# A nanobody against the CapF C-terminal domain-containing protein

The target is a capsular polysaccharide assembling protein CapF C-terminal domain-containing protein from Candidatus Roizmanbacteria; the sequence here may be just one domain of it.

Target sequence: MKSVKLRQFTDHRGSLAENTLEKIMLESRHFFVSKSKPGTVRGNHYHKHKSEWFLVIKGECKLCLEDVVTKTGEERAITEKDNVLVHIGPNVAHVFVNTGSSELILLAFVNEVLDHQNPDTYEYKINL

The site combines strand residues G39, T40, V41, K62, C64, E75, V95 and V97 with loop residues P38, N44, T99 to S101, and the tail from K125 to L128. The binder is a nanobody (VHH), numbered sequentially along its chain.

Starting design: EVQLVESGGGLVQAGGSLRLSCVASGITVEKSFMAWYRQPPGNERDWVATIFKGETYYADSVKGRFTVSRDNAKNTLYLQMNSLEPEDTATYYCWDIWDKIWGQGTLVTVSS

Predicted complex (target, then binder):
């Protein structure tokens, strides 16, 4: 699973996590925030062309991935405390499961502008 | 065709126990990503518990009281509910997350 740990600072006022990889910001054309209720899922699909970078802002989840070409899968538990930016590239099916009791909030950056007429999104059931 | 059938609901006094069953066909419970939800009267469906690759997850309101298990030979998912409270009164649903299929539900009523 490709991921980048954000640079972190903590003091008596709280904490800050920041992206130090300029490339991610230079490639990004779009962002969105996803909020999901406990026990629900986001994704269950893949893209043929776009890449996405995800950050868990609040809550906890299980991320499941499967490369639709090689059929290689992996999974990882991720929480708001991990402060990792996860890269999901083309042909990688993905699902985020809210495994916590609170709302899961994800921030995502995407290297393509959303085209509602051609969203580059294909449903895919990840093999467990 | 995937089909889920819940049973085991009924009337129980506070402090009591019930075990709900969800019998599946068209999928293998052992290899499935499944959840229990409940819908209290007049309210939306709330998440109760999830089972995924042998790991189980619970809503805070049911932790320590409810346990998800399965019987692979019977292709059945269970929800053991202990120390029931009137707030647990709801129709309980089995949910197949991948196929997005609900069961028909089984009513649990907890009296004070």
């Amino acid at each position: 699973m490709k991921s980048v740990k954000l640079r972190q600072f903590t003091d008596h006022r709280g904490s800050l996590a920041e992206n130090t990889l300029e490339k991610i910001m230079l490639e990004s054309r779009h962002f969105f925030v996803s909020k999901s209720k406990p026990g629900t899922v986001r994704g269950n699909h893949y893209h043929k062309h776009k890449s996405e970078w995800f950050l868990v802002i609040k809550g906890e989840c299980k991320l499941c991935l499967e490369d639709v070409v090689t059929k290689t899968g992996e999974e990882r538990a991720i929480t708001e405390k991990d402060n990792v930016l996860v890269h999901i590239g083309p042909n990688v099916a993905h699902v985020f499961v809210n495994t916590g009791s609170s709302e899961l909030i994800l921030l995502a950056f995407v290297n393509e502008v959303l085209d509602h007429q051609n969203p580059d999104t294909y449903e895919y059931k990840i093999n467990l | 065709e995937v089909q889920l059938v819940e049973s085991g609901g009924g009337l129980v006094q506070a402090g009591g126990s019930l075990r709900l069953s969800c019998v599946a066909s068209g999928i293998t419970v052992e290899k499935s990503f499944m959840a229990w939800y409940r819908q209290p009267p007049g309210n939306e469906r709330d998440w109760v518990a999830t089972i995924f690759k042998g790991e189980t997850y619970y809503a805070d309101s049911v932790k320590g009281r409810f346990t998800v298990s399965r019987d692979n030979a019977k292709n059945t998912l269970y929800l053991q509910m202990n120390s029931l409270e009137p707030e647990d009164t709801a129709t309980y649903y089995c949910w197949d997350i991948w196929d997005k299929i609900w069961g028909q539900g089984t009513l649990v009523t907890v009296s004070s």

All structures here are predictions, and every effect on binding is computed from them rather than measured. Each variant is built on and compared with the working design, the best so far, which is initially the starting design.

## CDR2 and the surface around target T99

The first variant is Y57→L, at a CDR2 tyrosine that packs on target T99. Computed binding goes down, and the model cannot place the variant with confidence. Leucine is hydrophobic but has neither ring nor hydroxyl, so greasiness alone seems insufficient here.

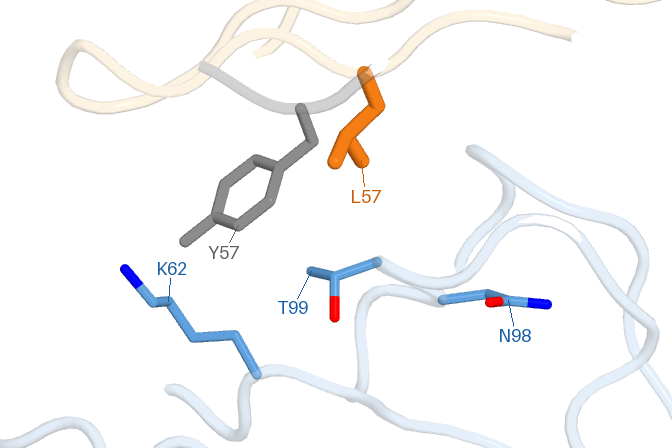
Y57→L near target K62, N98 and T99, with the old side chain in gray, the new one in orange and target residues in blue. Each close-up shows one of several predicted models, with close polar atoms joined by dashes; the text follows the consensus of the predictions, so the two can differ.

The next variant combines T50→N, Y57→N and Y58→L. Beside the Y57 contact with target T99, T50 grazes target G39 and Y58 grazes target S101. The result is a predicted loss, with no reliable docking. Asparagine may be too short to stand in for Y57, though any of the substitutions could be responsible.

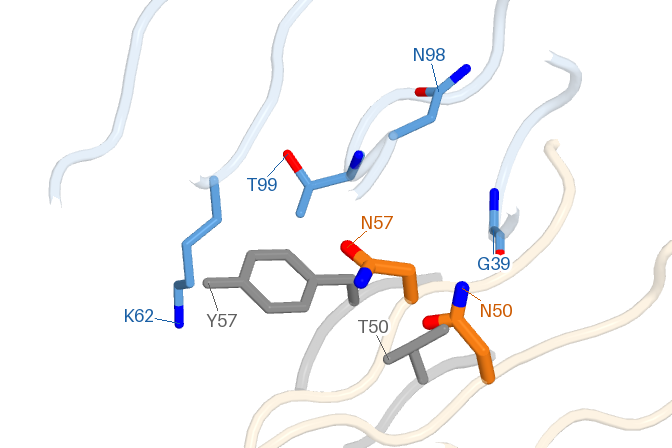
Y57→N and T50→N with target G39, K62, N98 and T99.

F33→I, F52→R and Y57→Q replace aromatic residues across CDR1 and CDR2. F33 rests on target V97, F52 on target K62, C64 and L128, and Y57 on target T99. This variant scores below the working design and its placement is uncertain. Stripping out the rings, or bringing a positive arginine near target K62, could account for that.

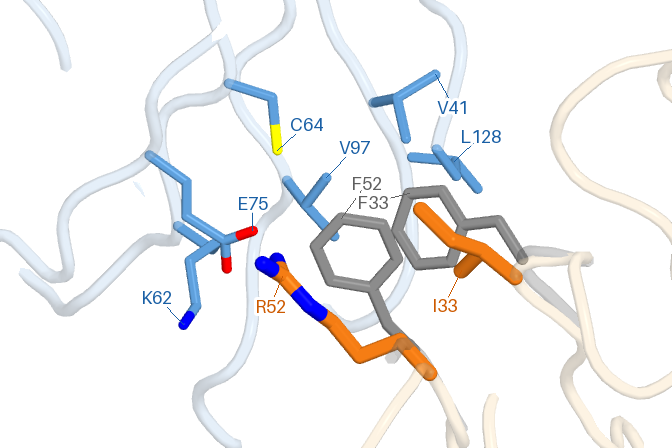
F52→R and F33→I, overlaid on the earlier design's pose, with target V41, K62, C64, E75, V97 and L128.

Y57→Q is also paired with W98→V. The tyrosine lies on target T99, while the CDR3 tryptophan spreads over target N44, V95, K125, I126 and L128. By the model, the pair is less likely to bind, and no dependable complex emerges. Both substitutions remove aromatic surface, and this variant alone cannot separate them.

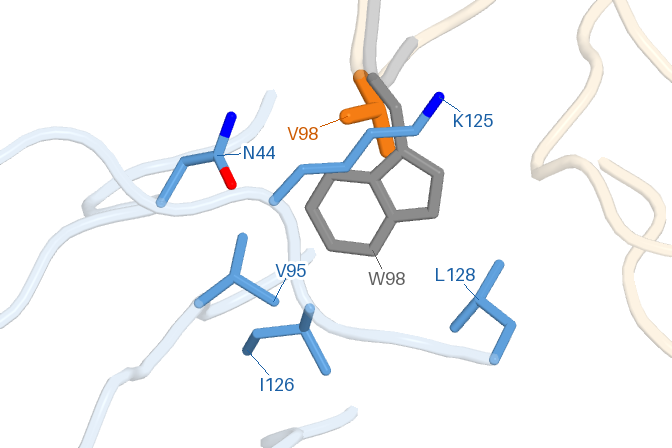
W98→V, overlaid on the earlier design's pose, with target N44, V95, K125, I126 and L128.

Y57→I puts a branched aliphatic side chain where the tyrosine meets target T99. Computed binding falls, without a trustworthy pose. Together with leucine, this suggests that the position needs the tyrosine's reach, flat face or hydroxyl.

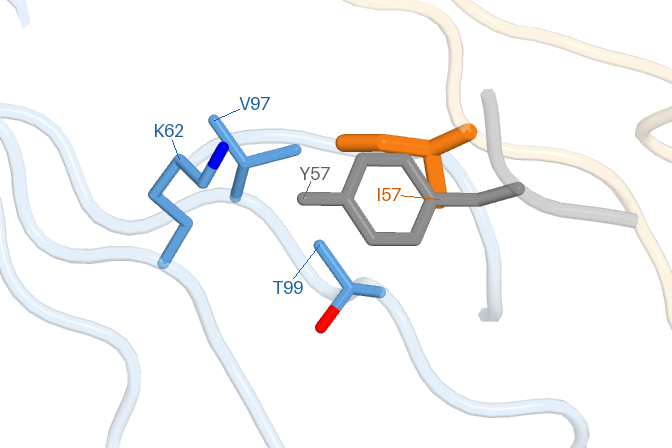
Y57→I with target K62, V97 and T99.

## CDR3, CDR1 and the patch around target V95

W98→F shrinks the ring system that covers target N44, V95, K125, I126 and L128. The variant scores about level with the working design and is not adopted. F98 keeps only the packing on target V95, so the tryptophan's wider footprint apparently adds little at this stage.

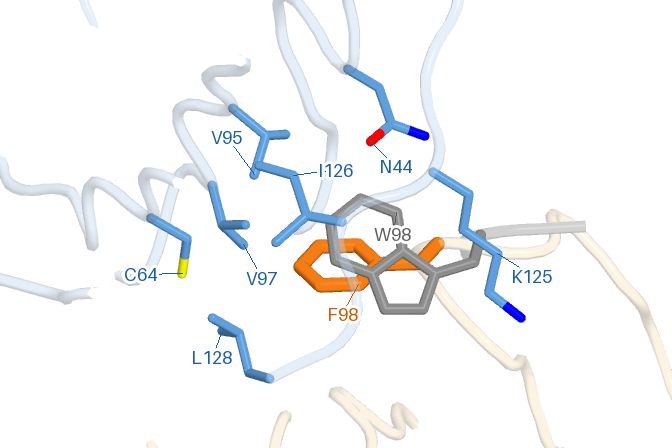
W98→F with target N44, C64, V95, V97, K125, I126 and L128.

F33→Y adds a hydroxyl to the CDR1 ring that sits on target V97. It brings a predicted loss, and the model no longer settles on a pose. The extra length may crowd this largely nonpolar patch, or the hydroxyl may be buried without a partner.

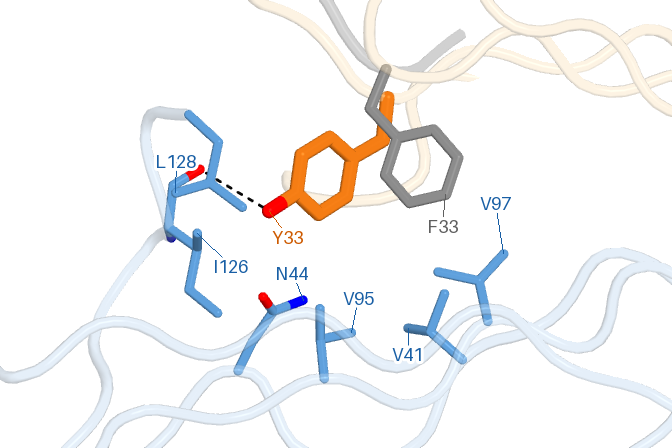
F33→Y with target V41, N44, V95, V97, I126 and L128.

W98→V, now alone, removes the indole from target N44, V95 and the tail. Computed binding is essentially unchanged, and the working design keeps W98. Valine only brushes target N44, and a backbone hydrogen bond between binder D60 and target S101 disappears. Since valine is tolerated, Y57→Q becomes the likelier cause of the earlier loss with that pair.

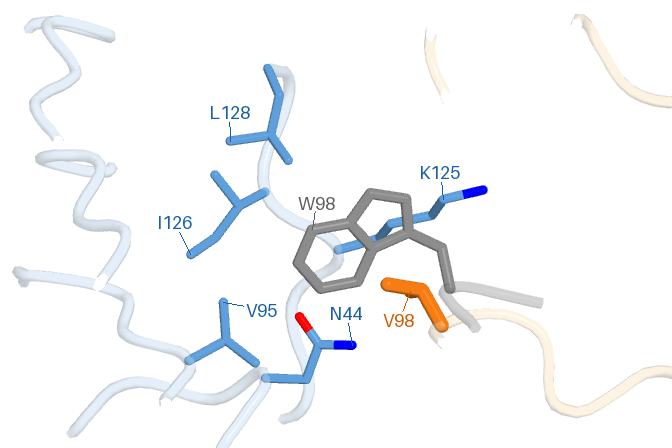
W98→V with target N44, V95, K125, I126 and L128.

S32→A and F33→N alter neighbours in CDR1, where S32 has no steady target contact and F33 packs on target V97. The model sees little difference in binding, and neither is carried forward. A32 stays clear of the target and N33 just reaches target I126. Binder F52 trades target L128 for V95 and V97, and binder K53 picks up target C64. Binder W98 leaves target V95, and binder Y37 loses its hydrogen bond to target G39. Repacking by F52 may compensate for the missing ring.

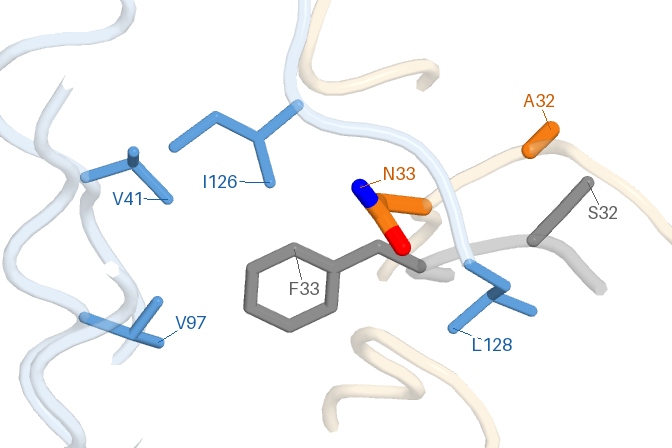
F33→N and S32→A with target V41, V97, I126 and L128.

## The length of CDR2, from target K62 to S101

K31→R, T50→P and Y58→R change residues that lightly touch target L128, G39 and S101, respectively. The variant is less likely to bind, by the model, and has no well-defined placement. Proline removes a backbone hydrogen-bond donor and could distort the strand entering CDR2, but its effect is not isolated.

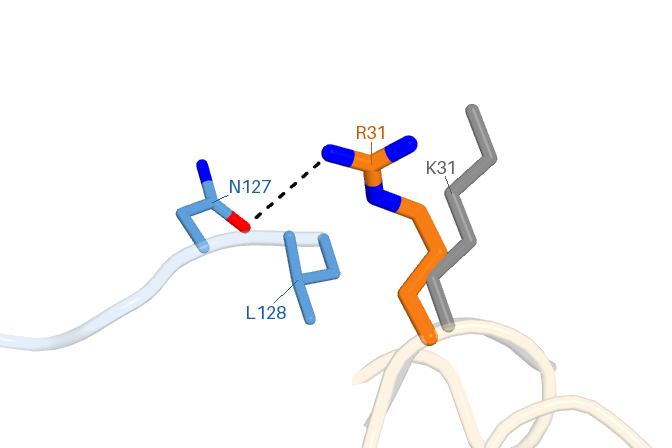
K31→R with target N127 and L128.

Y57→D swaps the ring on target T99 for a short acidic side chain. It scores below the working design, with docking left uncertain. A negative charge in the vicinity of target K62 does not appear to make up for the tyrosine.

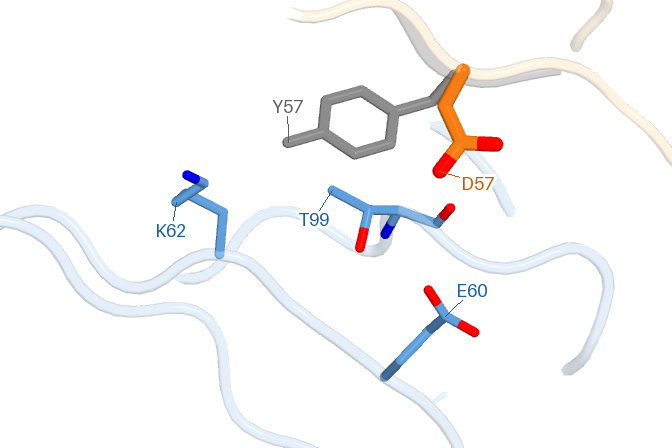
Y57→D, overlaid on the earlier design's pose, with target E60, K62 and T99.

A59→F enlarges a residue that only skims target S101. The predicted gain is large, and this variant becomes the working design. F59 packs on target P38 and S101, probably filling space that alanine leaves open; proline is a good partner for an aromatic face. The gain comes even though binder W47 loses target G100 and binder E55 now lies near the like-charged target E75.

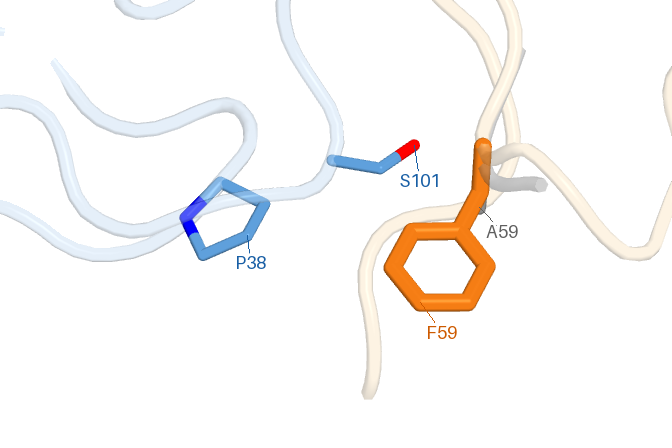
A59→F with target P38 and S101.

E55→D shortens the acid that forms a salt bridge with target K62 and sits close to target E75. Computed binding holds steady, so E55 stays for now. Aspartate keeps both the bridge and the unfavourable neighbour, which suggests that either length of acid serves.

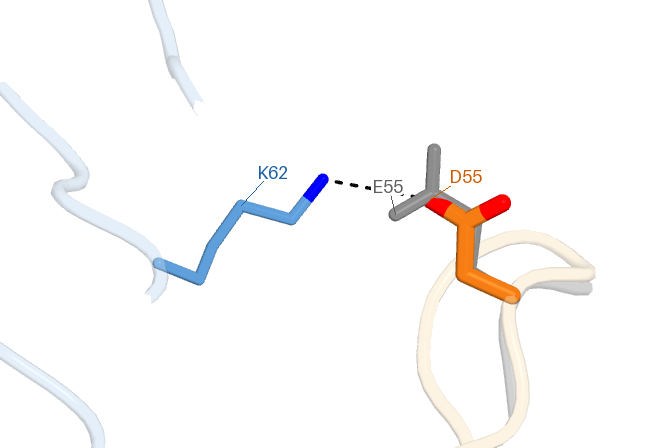
E55→D with target K62.

F52→Y comes together with Y57→L. In the working design, F52 now packs on target L128, and Y57 still lies on target T99. Computed binding drops sharply, and the model finds no convincing pose. Y57→L is already unfavourable alone, and F59 evidently does not rescue this pair. What the new hydroxyl at 52 contributes is unknown.

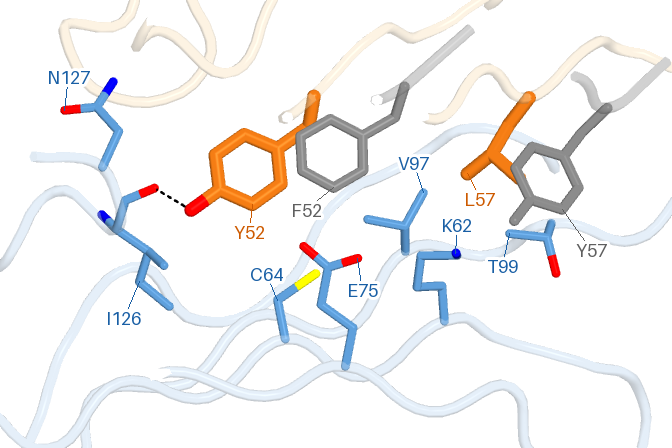
F52→Y and Y57→L with target K62, C64, E75, V97, T99, I126 and N127.

Another variant combines K31→R, F52→L and E55→D. K31 by now has no steady contact, F52 leans on target L128, and E55 bridges to target K62 near target E75. This variant scores above the working design, and all three substitutions are carried forward. R31 brushes target N127 and L128, L52 packs on target K62 and V97, and D55 keeps the same charged neighbours, while binder F59 slips off target P38. Because E55→D makes little difference alone, a better fit of leucine or the reach of arginine is the likelier explanation.

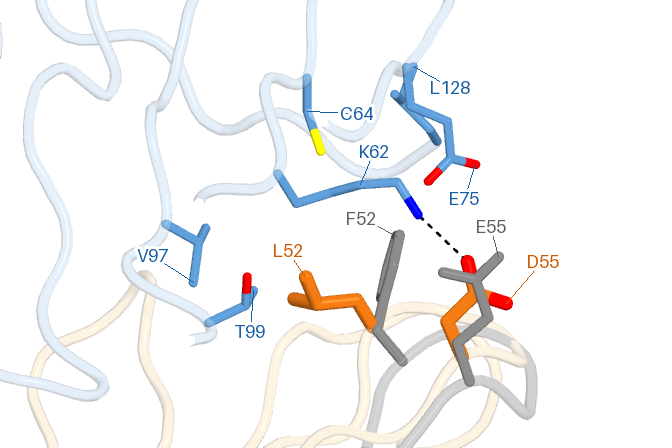
F52→L and E55→D with target K62, C64, E75, V97, T99 and L128.

## Target V41, S101 and the C-terminal tail

F33→V and I97→T reduce the bulk of CDR1 and CDR3. F33 now makes only glancing contact with target C64, V95 and I126, and I97 packs on target V41. Computed binding goes up, and the pair enters the working design. V33 grazes target L128, T97 retains target V41, and binder W98 gains a hydrogen bond to the backbone of target I126. Smaller neighbours may let the tryptophan settle against the tail, though neither substitution is tested alone.

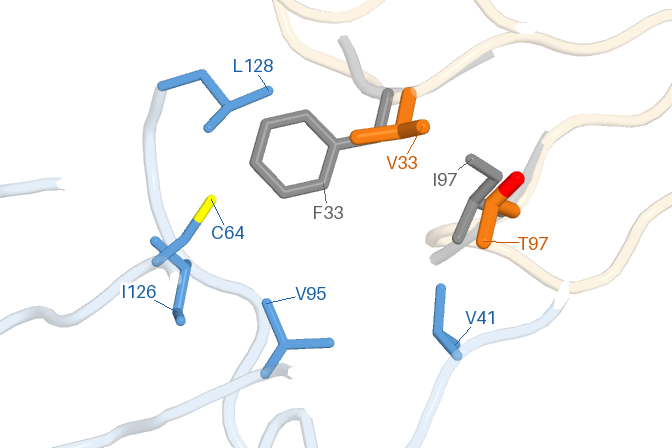
F33→V and I97→T with target V41, C64, V95, I126 and L128.

F59→A restores the original alanine where the ring packs on target S101. A predicted loss follows, so F59 stays. Alanine scarcely reaches the serine, and new packing of binder K53 on target E75 does not compensate. The ring therefore seems useful even without its contact to target P38.

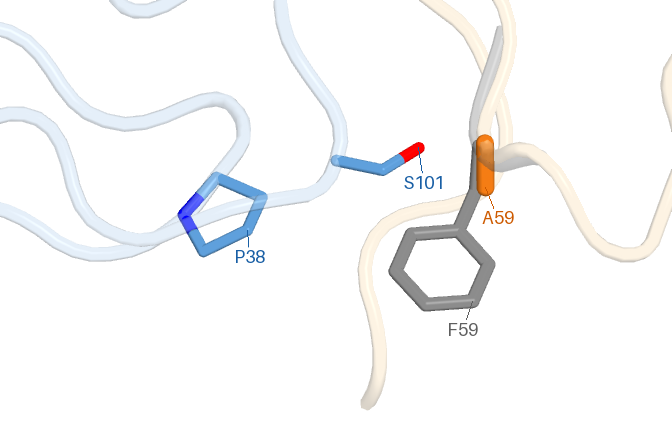
F59→A with target P38 and S101.

Y57→T is combined with W98→L. At this point Y57 packs on target T99 and hydrogen-bonds to target K62, while W98 packs on target V95 and L128 and bonds to the backbone of target I126. The variant scores far below the working design. T57 keeps the T99 packing but not the K62 bond, and L98 retains none of the tryptophan's contacts, making a backbone hydrogen bond to target N44 instead. Binder L52 leaves target V97, binder D55 moves away from target E75, and binder D99 packs on target K125. The loss fits the other Y57 replacements, although W98 may also matter more with its new hydrogen bond.

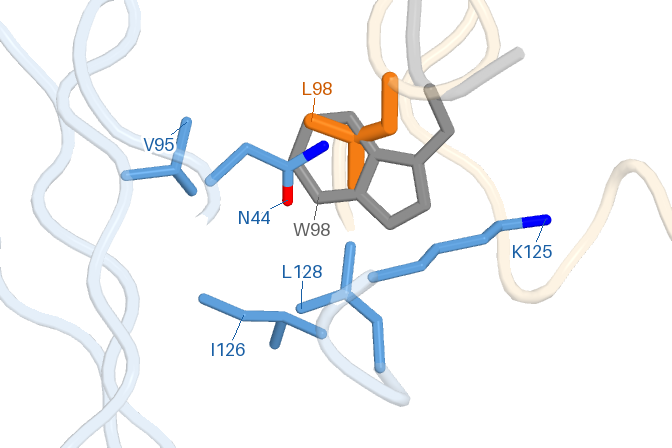
W98→L with target N44, V95, K125, I126 and L128.

## The whole interface

The best design overall carries K31→R, F33→V, F52→L, E55→D, A59→F and I97→T. It scores far above the starting design, and its predicted interface is confident.

Final design: EVQLVESGGGLVQAGGSLRLSCVASGITVERSVMAWYRQPPGNERDWVATILKGDTYYFDSVKGRFTVSRDNAKNTLYLQMNSLEPEDTATYYCWDTWDKIWGQGTLVTVSS

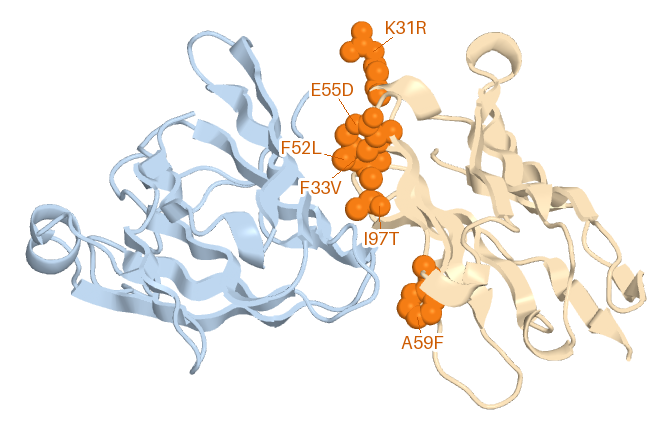
The final complex, with the target in pale blue, the binder in pale orange and side chains that differ from the start as orange spheres.

The predictions most clearly favor two aromatic residues in CDR2. One is tyrosine at 57, packing on target T99 and hydrogen-bonding to target K62; every variant replacing it, whether with an aliphatic, polar or acidic residue, shows a predicted loss. The other is phenylalanine at 59 against target S101, supported by substitutions in both directions.

Around these, the model favors leucine at 52 on target K62 and V97, valine at 33, threonine at 97 on target V41 and arginine at 31, though each is supported only in combination. Either acid at 55 pairs with target K62. W98 covers target V95 and the tail, but phenylalanine and valine are tolerated there in the starting design.

Other binder contacts persist without being tested by substitution. K53 and D99 form salt bridges with target E75 and K125, Y37 bonds to the backbone of target G39, W47 packs on target P38 and G39, and D60 hydrogen-bonds to target S101. The predictions argue against replacing Y57, shrinking F59 to alanine or putting tyrosine at 33, and less conclusively against changing positions 50 and 58 together.